Mutating an antibody Fv against a DUF424 domain-containing protein

Target, a DUF424 domain-containing protein from Methanosarcinales: MYIKIYESELSILLAVCDRELIGKTVQGCGLKLEISEDFYKGELVDIPQVQAVLMEVTTANITGERSIEAAISCGAIDTDSVMDIGGVPHAQMFRV

Starting Fv, with its heavy (H:) and light (L:) chains each numbered sequentially: VH: QVQLQESGPGLVKPSETLSLTCTVSGFLDPGEEWHWVRQAPGKGLEWLGVINIHGWKIYNTPFTSRLTISVDTSKNQFSLKLSSVTAADTAVYYCARSLEGAFDHWGQGTLVTVSS VL: EIVLTQSPDFQSVTPKEKVTITCRASQSVRRKLHWYQQKPDQSPKLLIKHASTLQSGIPSRFSGSGSGTDFTLTINSLEAEDAATYYCQQAIRFPYTFGQGTKLEIK

The two are predicted to dock like this:
């Protein structure tokens, strides 16, 4: 999975994407998403690293079956927040 | 304080492109999301799409063939272009900030009338 | 797409009365439901987020409750300036959707 971290004084945003999805555009279920290399392609990491970073950030943008499973498994998101976009799952995480 | 202001032509001819800019006062945070929402006269609110400061975006499907949303961080601006407009696109157009999915800041809105 | 259905569509009310507006979601939105007030010729204004969290600067006569699919906005002791249209909005997932609105007028 690719991760990329965006940091400011106010927040930390994590972009998480399954490796094979980079550069694809998906559309379905009332939505269109461009899986931009510029936004998602950062460091290539494994599931434990994704889960560790999810616990440290204030928000996350999560795309792909493996990335979503990792986030559900560590409790970062719930299944009700997952949307399907042309067979690709996507979710937003907001840490309160 | 974050303030948003929409600007652009109030009158657009049918089949032409509606073009709007949202100017944001203050610093743009990567955790914030920016939306376009419209409201036809006397009608409810319709979500068009979302963008963040890194250019990540999602479009609502009724608009995917005609709608482009973009960001220019050097000017603190988000833009909307809607091509091939008809009278059905006459509405007040809002830009809004979301934090945790709630629209906590809205621009004043700008009425765009599609008429020959 | 998650459909939000408000009730009533319209209500004419007397000052000092208690007003209740409901919002029902076609699928669970958990607590990711927000309420807005829109006065004529104005932008929407966030009143309540996450079903029940009253926003800063909003009078305490406004309250919200509910979770899952059934939500309520309550105005306790209505005031004349509360004449407006009220919307619910879900944020559990995109596309974000709004209820059709509830218009309150003063008798």
């Amino acid at each position: 999975m690719y991760i990329k971290i965006y940091e400011s004084e106010l927040s930390i945003l994590l972009a998480v994407c399954d490796r094979e999805l980079i550069g694809k555009t998906v559309q379905g279920c009332g939505l269109k998403l461009e899986i931009s290399e510029d936004f998602y392609k950062g460091e290539l990491v494994d599931i434990p690293q994704v889960q560790a970073v999810l616990m440290e950030v204030t928000t996350a943008n999560i795309t792909g079956e493996r990335s979503i499973e990792a986030a559900i498994s560590c409790g970062a998101i719930d299944t009700d927040s997952v949307m399907d976009i042309g067979g690709v799952p996507h979710a937003q995480m907001f840490r309160v | 304080q974050v303030q948003l202001q929409e600007s652009g032509p109030g009158l657009v001819k049918p089949s032409e492109t509606l073009s709007l800019t949202c100017t944001v006062s203050g610093f743009l945070d990567p955790g914030e999301e920016w939306h376009w929402v419209r409201q036809a006269p006397g009608k409810g609110l319709e979500w068009l799409g979302v963008i963040n400061i890194h250019g990540w975006k999602i479009y609502n499907t009724p608009f995917t063939s005609r709608l482009t949303i973009s960001v220019d961080t050097s000017k603190n601006q988000f833009s909307l272009k809607l091509s091939s407009v008809t009278a059905a696109d006459t509405a007040v157009y809002y830009c809004a900030r979301s934090l945790e999915g709630a629209f906590d800041h809205w621009g004043q809105g700008t009425l765009v009338t599609v008429s020959s | 797409e998650i459909v939000l259905t408000q009730s009533p569509d319209f209500q004419s009310v007397t000052p000092k009365e208690k007003v209740t507006i409901t919002c029902r979601a076609s699928q669970s939105v958990r607590r990711k439901l927000h309420w807005y007030q829109q006065k004529p010729d104005q932008s929407p204004k966030l009143l309540i987020k996450h079903a029940s969290t009253l926003q800063s600067g909003i009078p305490s006569r406004f309250s919200g409750s509910g979770s899952g699919t059934d939500f309520t906005l309550t105005i306790n002791s209505l005031e004349a300036e509360d004449a407006a249209t009220y919307y619910c909005q879900q944020a559990i997932r995109f596309p974000y959707t709004f209820g059709q609105g509830t218009k309150l007028e003063i008798k």

All structures and binding effects described here are computed predictions, and none has been measured.

Step 1. Does H:Trp56Pro make this Fv a better predicted binder? Result: No, a far worse one. The tryptophan rests against target Leu33, Phe39, Tyr40, Asn61 and His90 and hydrogen-bonds to Tyr40, whereas proline reaches only Leu33 and Phe39. H:His54 also loses its packing, and H:Tyr59 its backbone hydrogen bond to target Lys32. New hydrogen bonds elsewhere, to target Ser36 and Gln92, apparently cannot compensate.

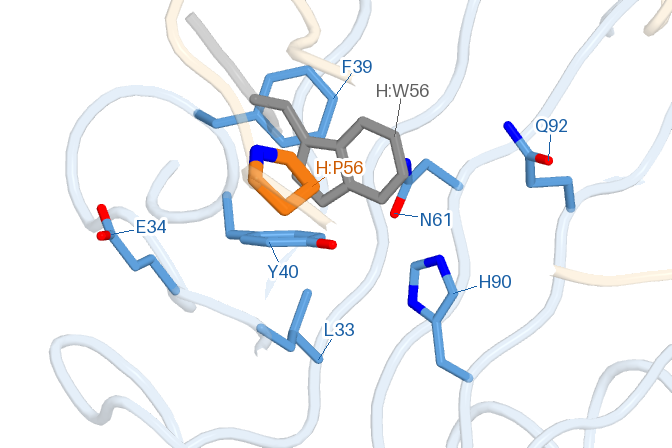
H:Trp56Pro, with the old side chain in gray, the new one in orange, and target residues including Leu33, Phe39, Tyr40 and His90 in blue. These views use one predicted model apiece and draw its polar contacts as dashes; the text follows the consensus of the predictions, so the two can differ.

Step 2. How should H:Ile58Glu rank against the starting design in predicted binding? Result: Far below it. Isoleucine touches target Leu31 and Leu33; glutamate gives up Leu31 and hydrogen-bonds to target His90. H:Glu33 gains a hydrogen bond to target Gln92, but those from H:Trp56 to target Tyr40 and from H:Tyr59 to target Lys32 disappear. A charge is probably costly to bury beside these leucines.

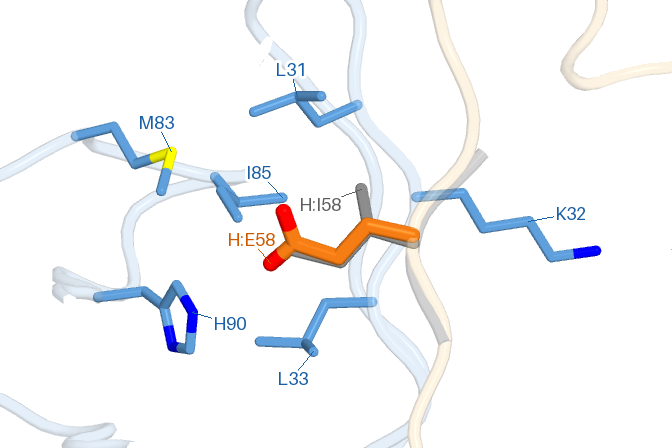
H:Ile58Glu beside target Leu31, Lys32, Leu33 and His90.

Step 3. Does H:Glu100Val turn the Fv into a better or a worse binder? Result: Neither; predicted binding stays comparable. Valine keeps the contact with target Phe94 and adds Val96, but this extra nonpolar contact seems to count for little.

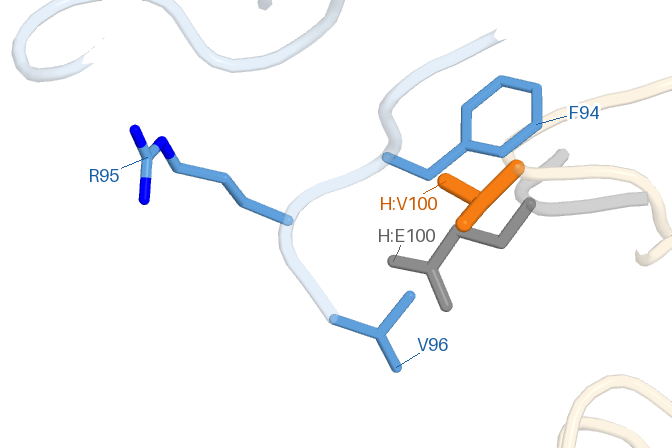
H:Glu100Val with target Phe94, Arg95 and Val96.

Step 4. Does H:Ile58Met improve predicted binding? Result: Yes, it does, and the mutation is carried forward. Methionine retains target Leu31 and Leu33 and extends to Met83, Ile85 and His90, while H:Trp47 now meets target Leu31. A long, flexible, uncharged side chain likely fills this largely hydrophobic pocket more completely.

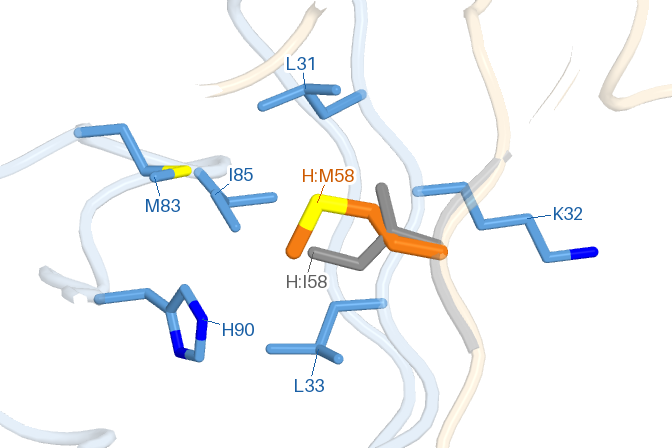
H:Ile58Met among target Leu31, Leu33, Met83, Ile85 and His90.

Step 5. Where should H:Pro30Val rank against the best design so far? Result: Above it in predicted binding, so it is kept alongside H:Met58. Proline touches target Tyr6, Ser8 and Leu13. Valine adds Glu7, Ser11 and a backbone hydrogen bond to Ser8, and neighbouring H:Asp29 picks up contacts with target Leu10. Replacing proline frees a backbone NH and relaxes the loop's geometry, which may let it settle against this strand.

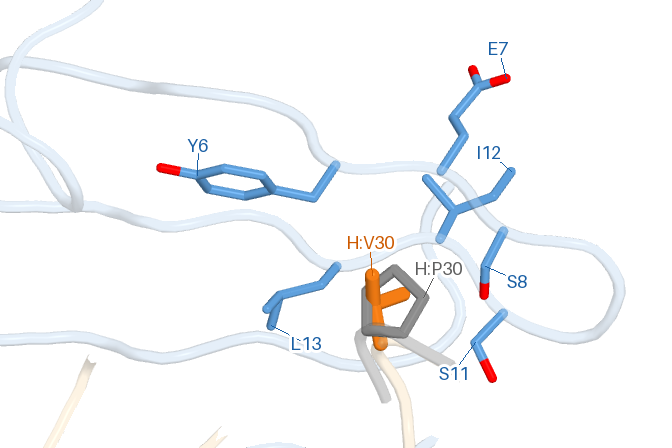
H:Pro30Val with target Tyr6, Glu7, Ser8, Ser11 and Leu13.

Step 6. Is the Fv expected to bind better or worse with L:Tyr96Trp? Result: Neither; it stays comparable. Tyrosine has no stable contact with the target, and even the larger tryptophan only grazes target Gln92.

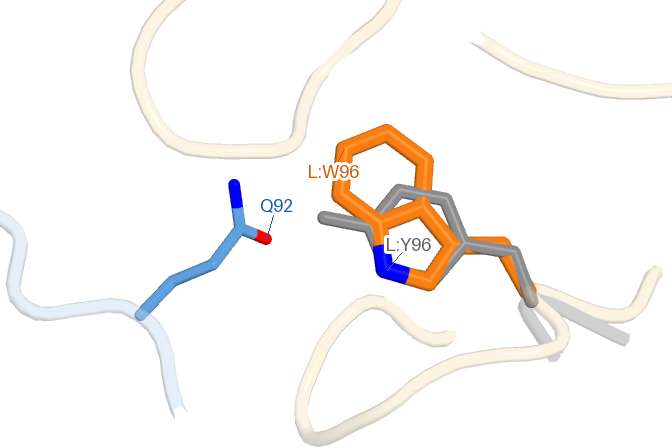
L:Tyr96Trp near target Gln92.

Step 7. Does H:Lys57Arg make a better predicted binder? Result: No, it is about the same. Lysine lightly brushes target Lys32, Leu33 and Glu34, while arginine lies against Glu34 and forms a salt bridge. The cost of stripping water from both charges may cancel the attraction.

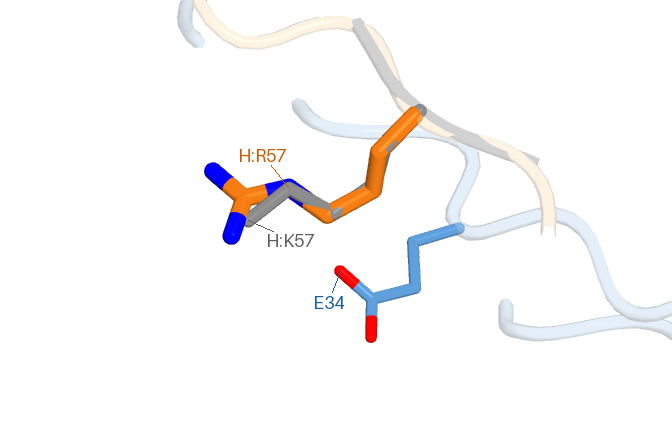
H:Lys57Arg beside target Glu34.

Step 8. How should L:Gln55Asp rank against the best design so far? Result: Level with it in predicted binding. Neither residue makes a lasting contact with the target, so the added charge presumably has little to act on.

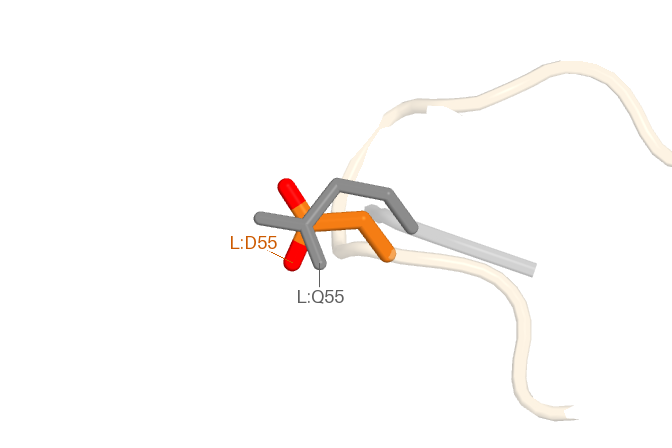
L:Gln55Asp, with no target residue close enough to be drawn.

Step 9. Does H:Tyr59Lys give a better or a worse predicted binder? Result: A worse one. The backbone hydrogen bond to target Lys32 survives, but a ring lying against that lysine gives way to a nearby positive charge, making repulsion the likely cause. H:Val30 also loses touch with target Glu7.

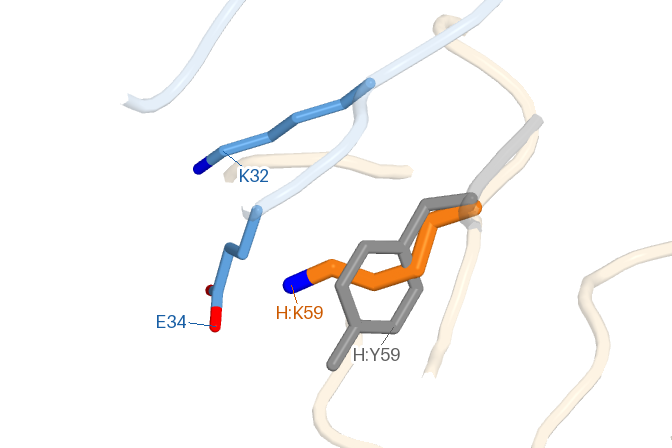
H:Tyr59Lys with target Lys32 and Glu34.

Step 10. Does L:Arg93Leu strengthen predicted binding? Result: No, it is essentially unchanged. Both residues contact target Met83. Leucine trades a hydrogen bond to the backbone of target Asp80 for packing against Ser81, apparently an even exchange.

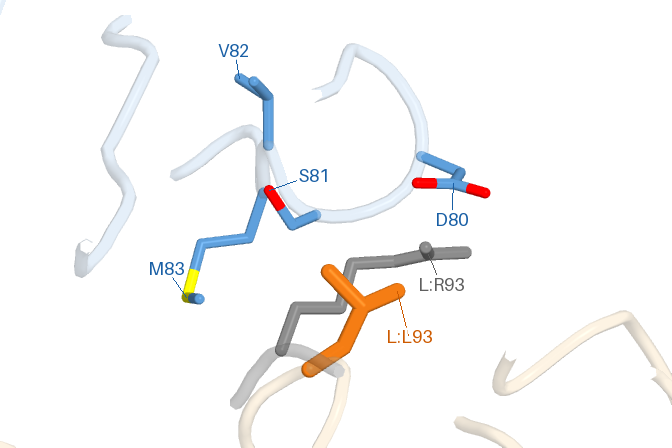
L:Arg93Leu beside target Asp80, Ser81 and Met83.

Step 11. Where does H:Glu100Tyr stand relative to the best design so far? Result: Level with it in modelled binding. Glutamate lies against target Phe94, and tyrosine, like valine earlier, covers Val96 as well. Reaching Val96 again brings no evident benefit.

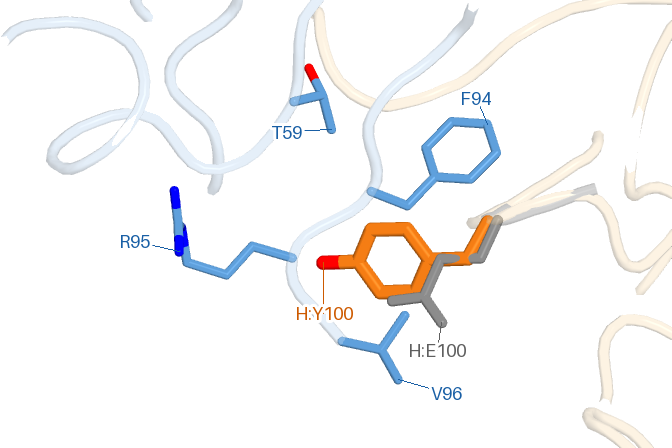
H:Glu100Tyr with target Thr59, Phe94, Arg95 and Val96.

Step 12. Does H:Asp29Arg/H:Gly101Asn help or hurt predicted binding? Result: It hurts. Aspartate hydrogen-bonds to target Ser8, Ser11 and the Leu10 backbone, while arginine finds no steady partner. H:Val30 loses its bond to target Ser8 and its contact with Leu13, and H:Glu100 no longer lies against target Phe94. Either residue at H:101 only skims Phe94. The lost aspartate network is a plausible cause, though neither mutation is tested alone.

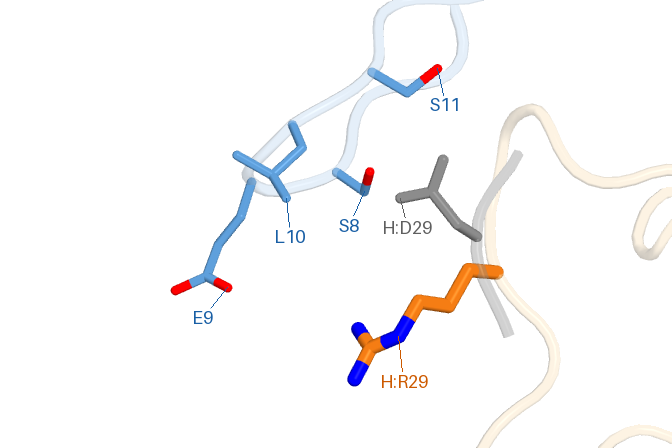
H:Asp29Arg with target Ser8, Glu9, Leu10 and Ser11.

Step 13. Is H:Tyr59Asp predicted to make a better binder? Result: No, a similar one. Aspartate loses the ring's packing against target Lys32 but keeps the backbone hydrogen bond. Together with step 9, this suggests that the ring is dispensable and that a negative charge is tolerated where a positive one is not.

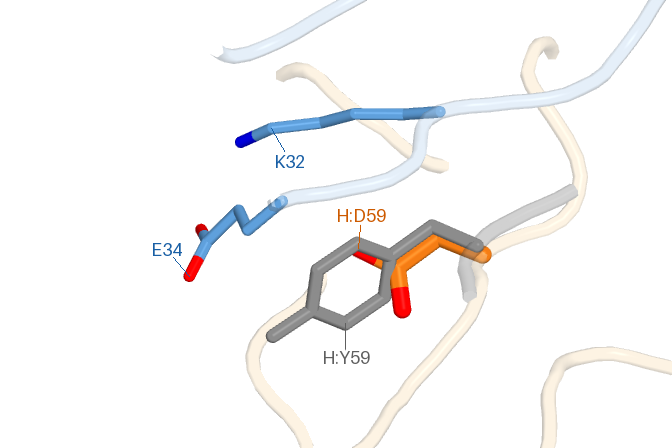
H:Tyr59Asp beside target Lys32 and Glu34.

Step 14. How should H:Tyr59Trp/L:Phe94Tyr rank against the best design so far? Result: Level with it in predicted binding. Tryptophan preserves the backbone bond and packing with target Lys32 and also reaches Glu34. At L:94, tyrosine meets target Leu31, Met83 and Gln92 just as phenylalanine does, so the new rings seem to do much the same job as the old.

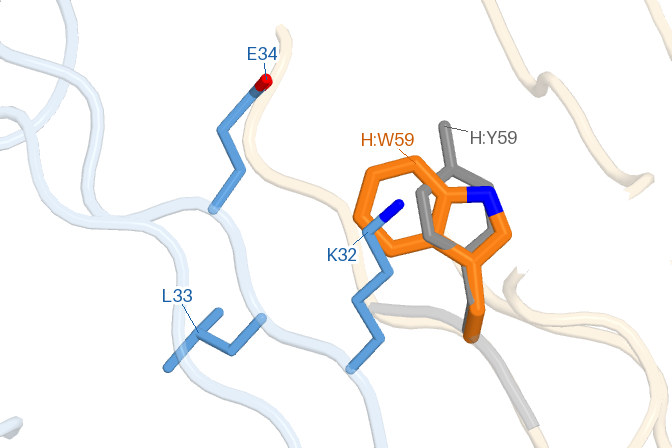
H:Tyr59Trp with target Lys32, Leu33 and Glu34.

Step 15. Does H:Asn52Val lead to a better or a worse predicted binder? Result: A worse one. Asparagine makes only glancing contact with target Leu13 and Phe39, and valine with Phe39 alone, which explains little. The effect may be indirect: H:Asp29 loses its bond to the target Leu10 backbone, and H:Val30 its bond to target Ser8 and contact with Glu7.

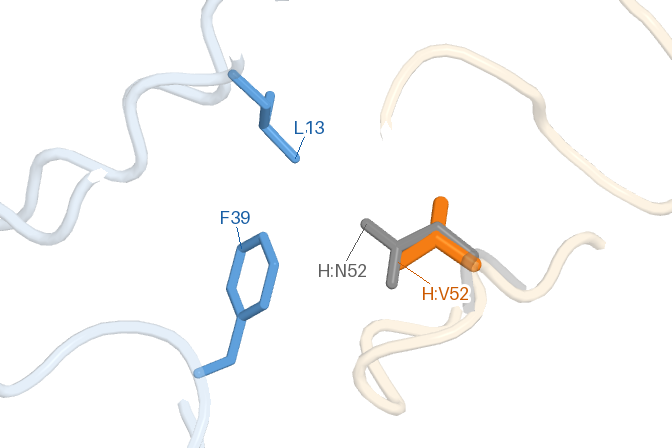
H:Asn52Val near target Leu13 and Phe39.

Step 16. Does H:Asp29Asn/H:Met58Tyr make the Fv a better predicted binder? Result: No, a far worse one. Beforehand, the aspartate bonds to target Ser8, Leu10 and Ser11, and the methionine occupies the pocket by target Leu31 and Leu33. The mutant cannot be placed reliably on the target, so its contacts are unknown. A rigid tyrosine may overfill the pocket, but either mutation could be responsible.

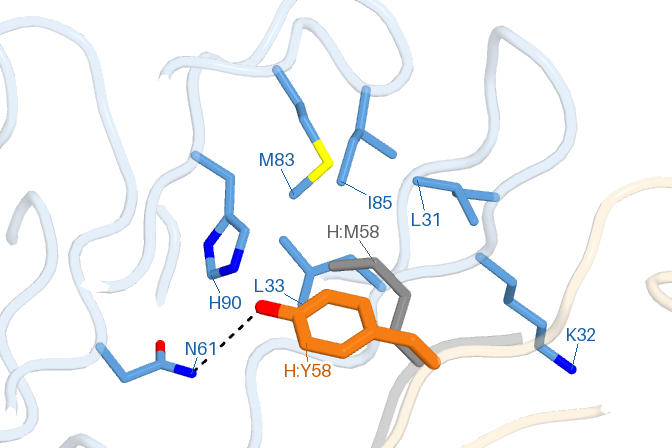
H:Met58Tyr with target Leu31, Leu33, Met83, Ile85 and His90.

Step 17. How should H:Glu33Gln/H:Glu100Lys rank against the best design so far? Result: Above it in predicted binding, and both mutations are kept. H:Glu33 only grazes target Gln92 and Phe94, whereas glutamine hydrogen-bonds to Gln92. H:Lys100 retains target Phe94 and adds a hydrogen bond to the Arg95 backbone. These bonds, perhaps helped by the removal of two negative charges, appear to outweigh H:Asp29's lost contacts with target Leu10. Neither mutation can be credited alone.

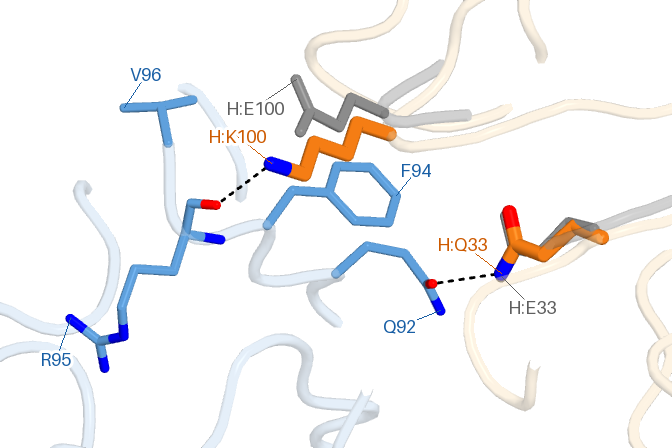
H:Glu33Gln/H:Glu100Lys with target Gln92, Phe94, Arg95 and Val96.

The best design overall carries H:Pro30Val/H:Glu33Gln/H:Ile58Met/H:Glu100Lys and is predicted to bind far better than the starting Fv.

Final sequence: VH: QVQLQESGPGLVKPSETLSLTCTVSGFLDVGEQWHWVRQAPGKGLEWLGVINIHGWKMYNTPFTSRLTISVDTSKNQFSLKLSSVTAADTAVYYCARSLKGAFDHWGQGTLVTVSS VL: EIVLTQSPDFQSVTPKEKVTITCRASQSVRRKLHWYQQKPDQSPKLLIKHASTLQSGIPSRFSGSGSGTDFTLTINSLEAEDAATYYCQQAIRFPYTFGQGTKLEIK

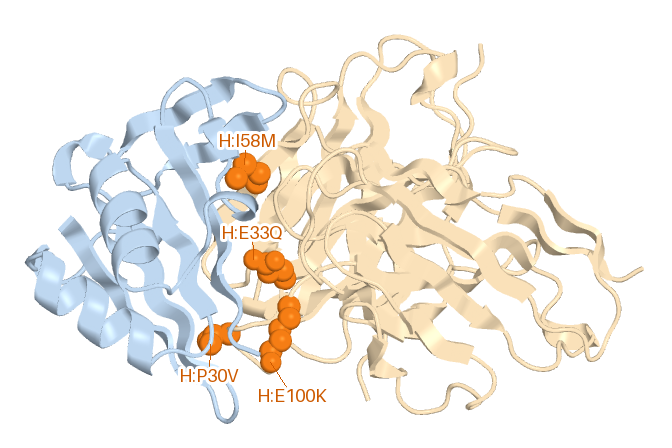
The whole final complex, with the target in pale blue, the binder in pale orange and the side chains that differ from the start as orange spheres.

For this target, the predictions favor a hydrophobic core: tryptophan at H:56 against target Leu33, Phe39 and Tyr40, and flexible methionine at H:58 among target Leu31, Leu33, Ile85 and His90. Alongside, H:Tyr59 and H:Thr61 pair backbone to backbone with target Lys32 and Gly30. The light chain adds an aromatic ring at L:94 and salt bridges from L:Arg30, which is never varied, to target Asp78 and Asp80.

Along target Tyr6 to Leu13, the predictions favor valine at H:30, with H:Asp29 and H:Asn52 retained. Near target Gln92 and Arg95, they favor the hydrogen-bonding pair H:Gln33 and H:Lys100. They argue against proline at H:56, glutamate at H:58, lysine at H:59, valine at H:52, and both double mutations that replace H:Asp29. Extra contacts with target Glu34 or Val96 bring no clear predicted gain.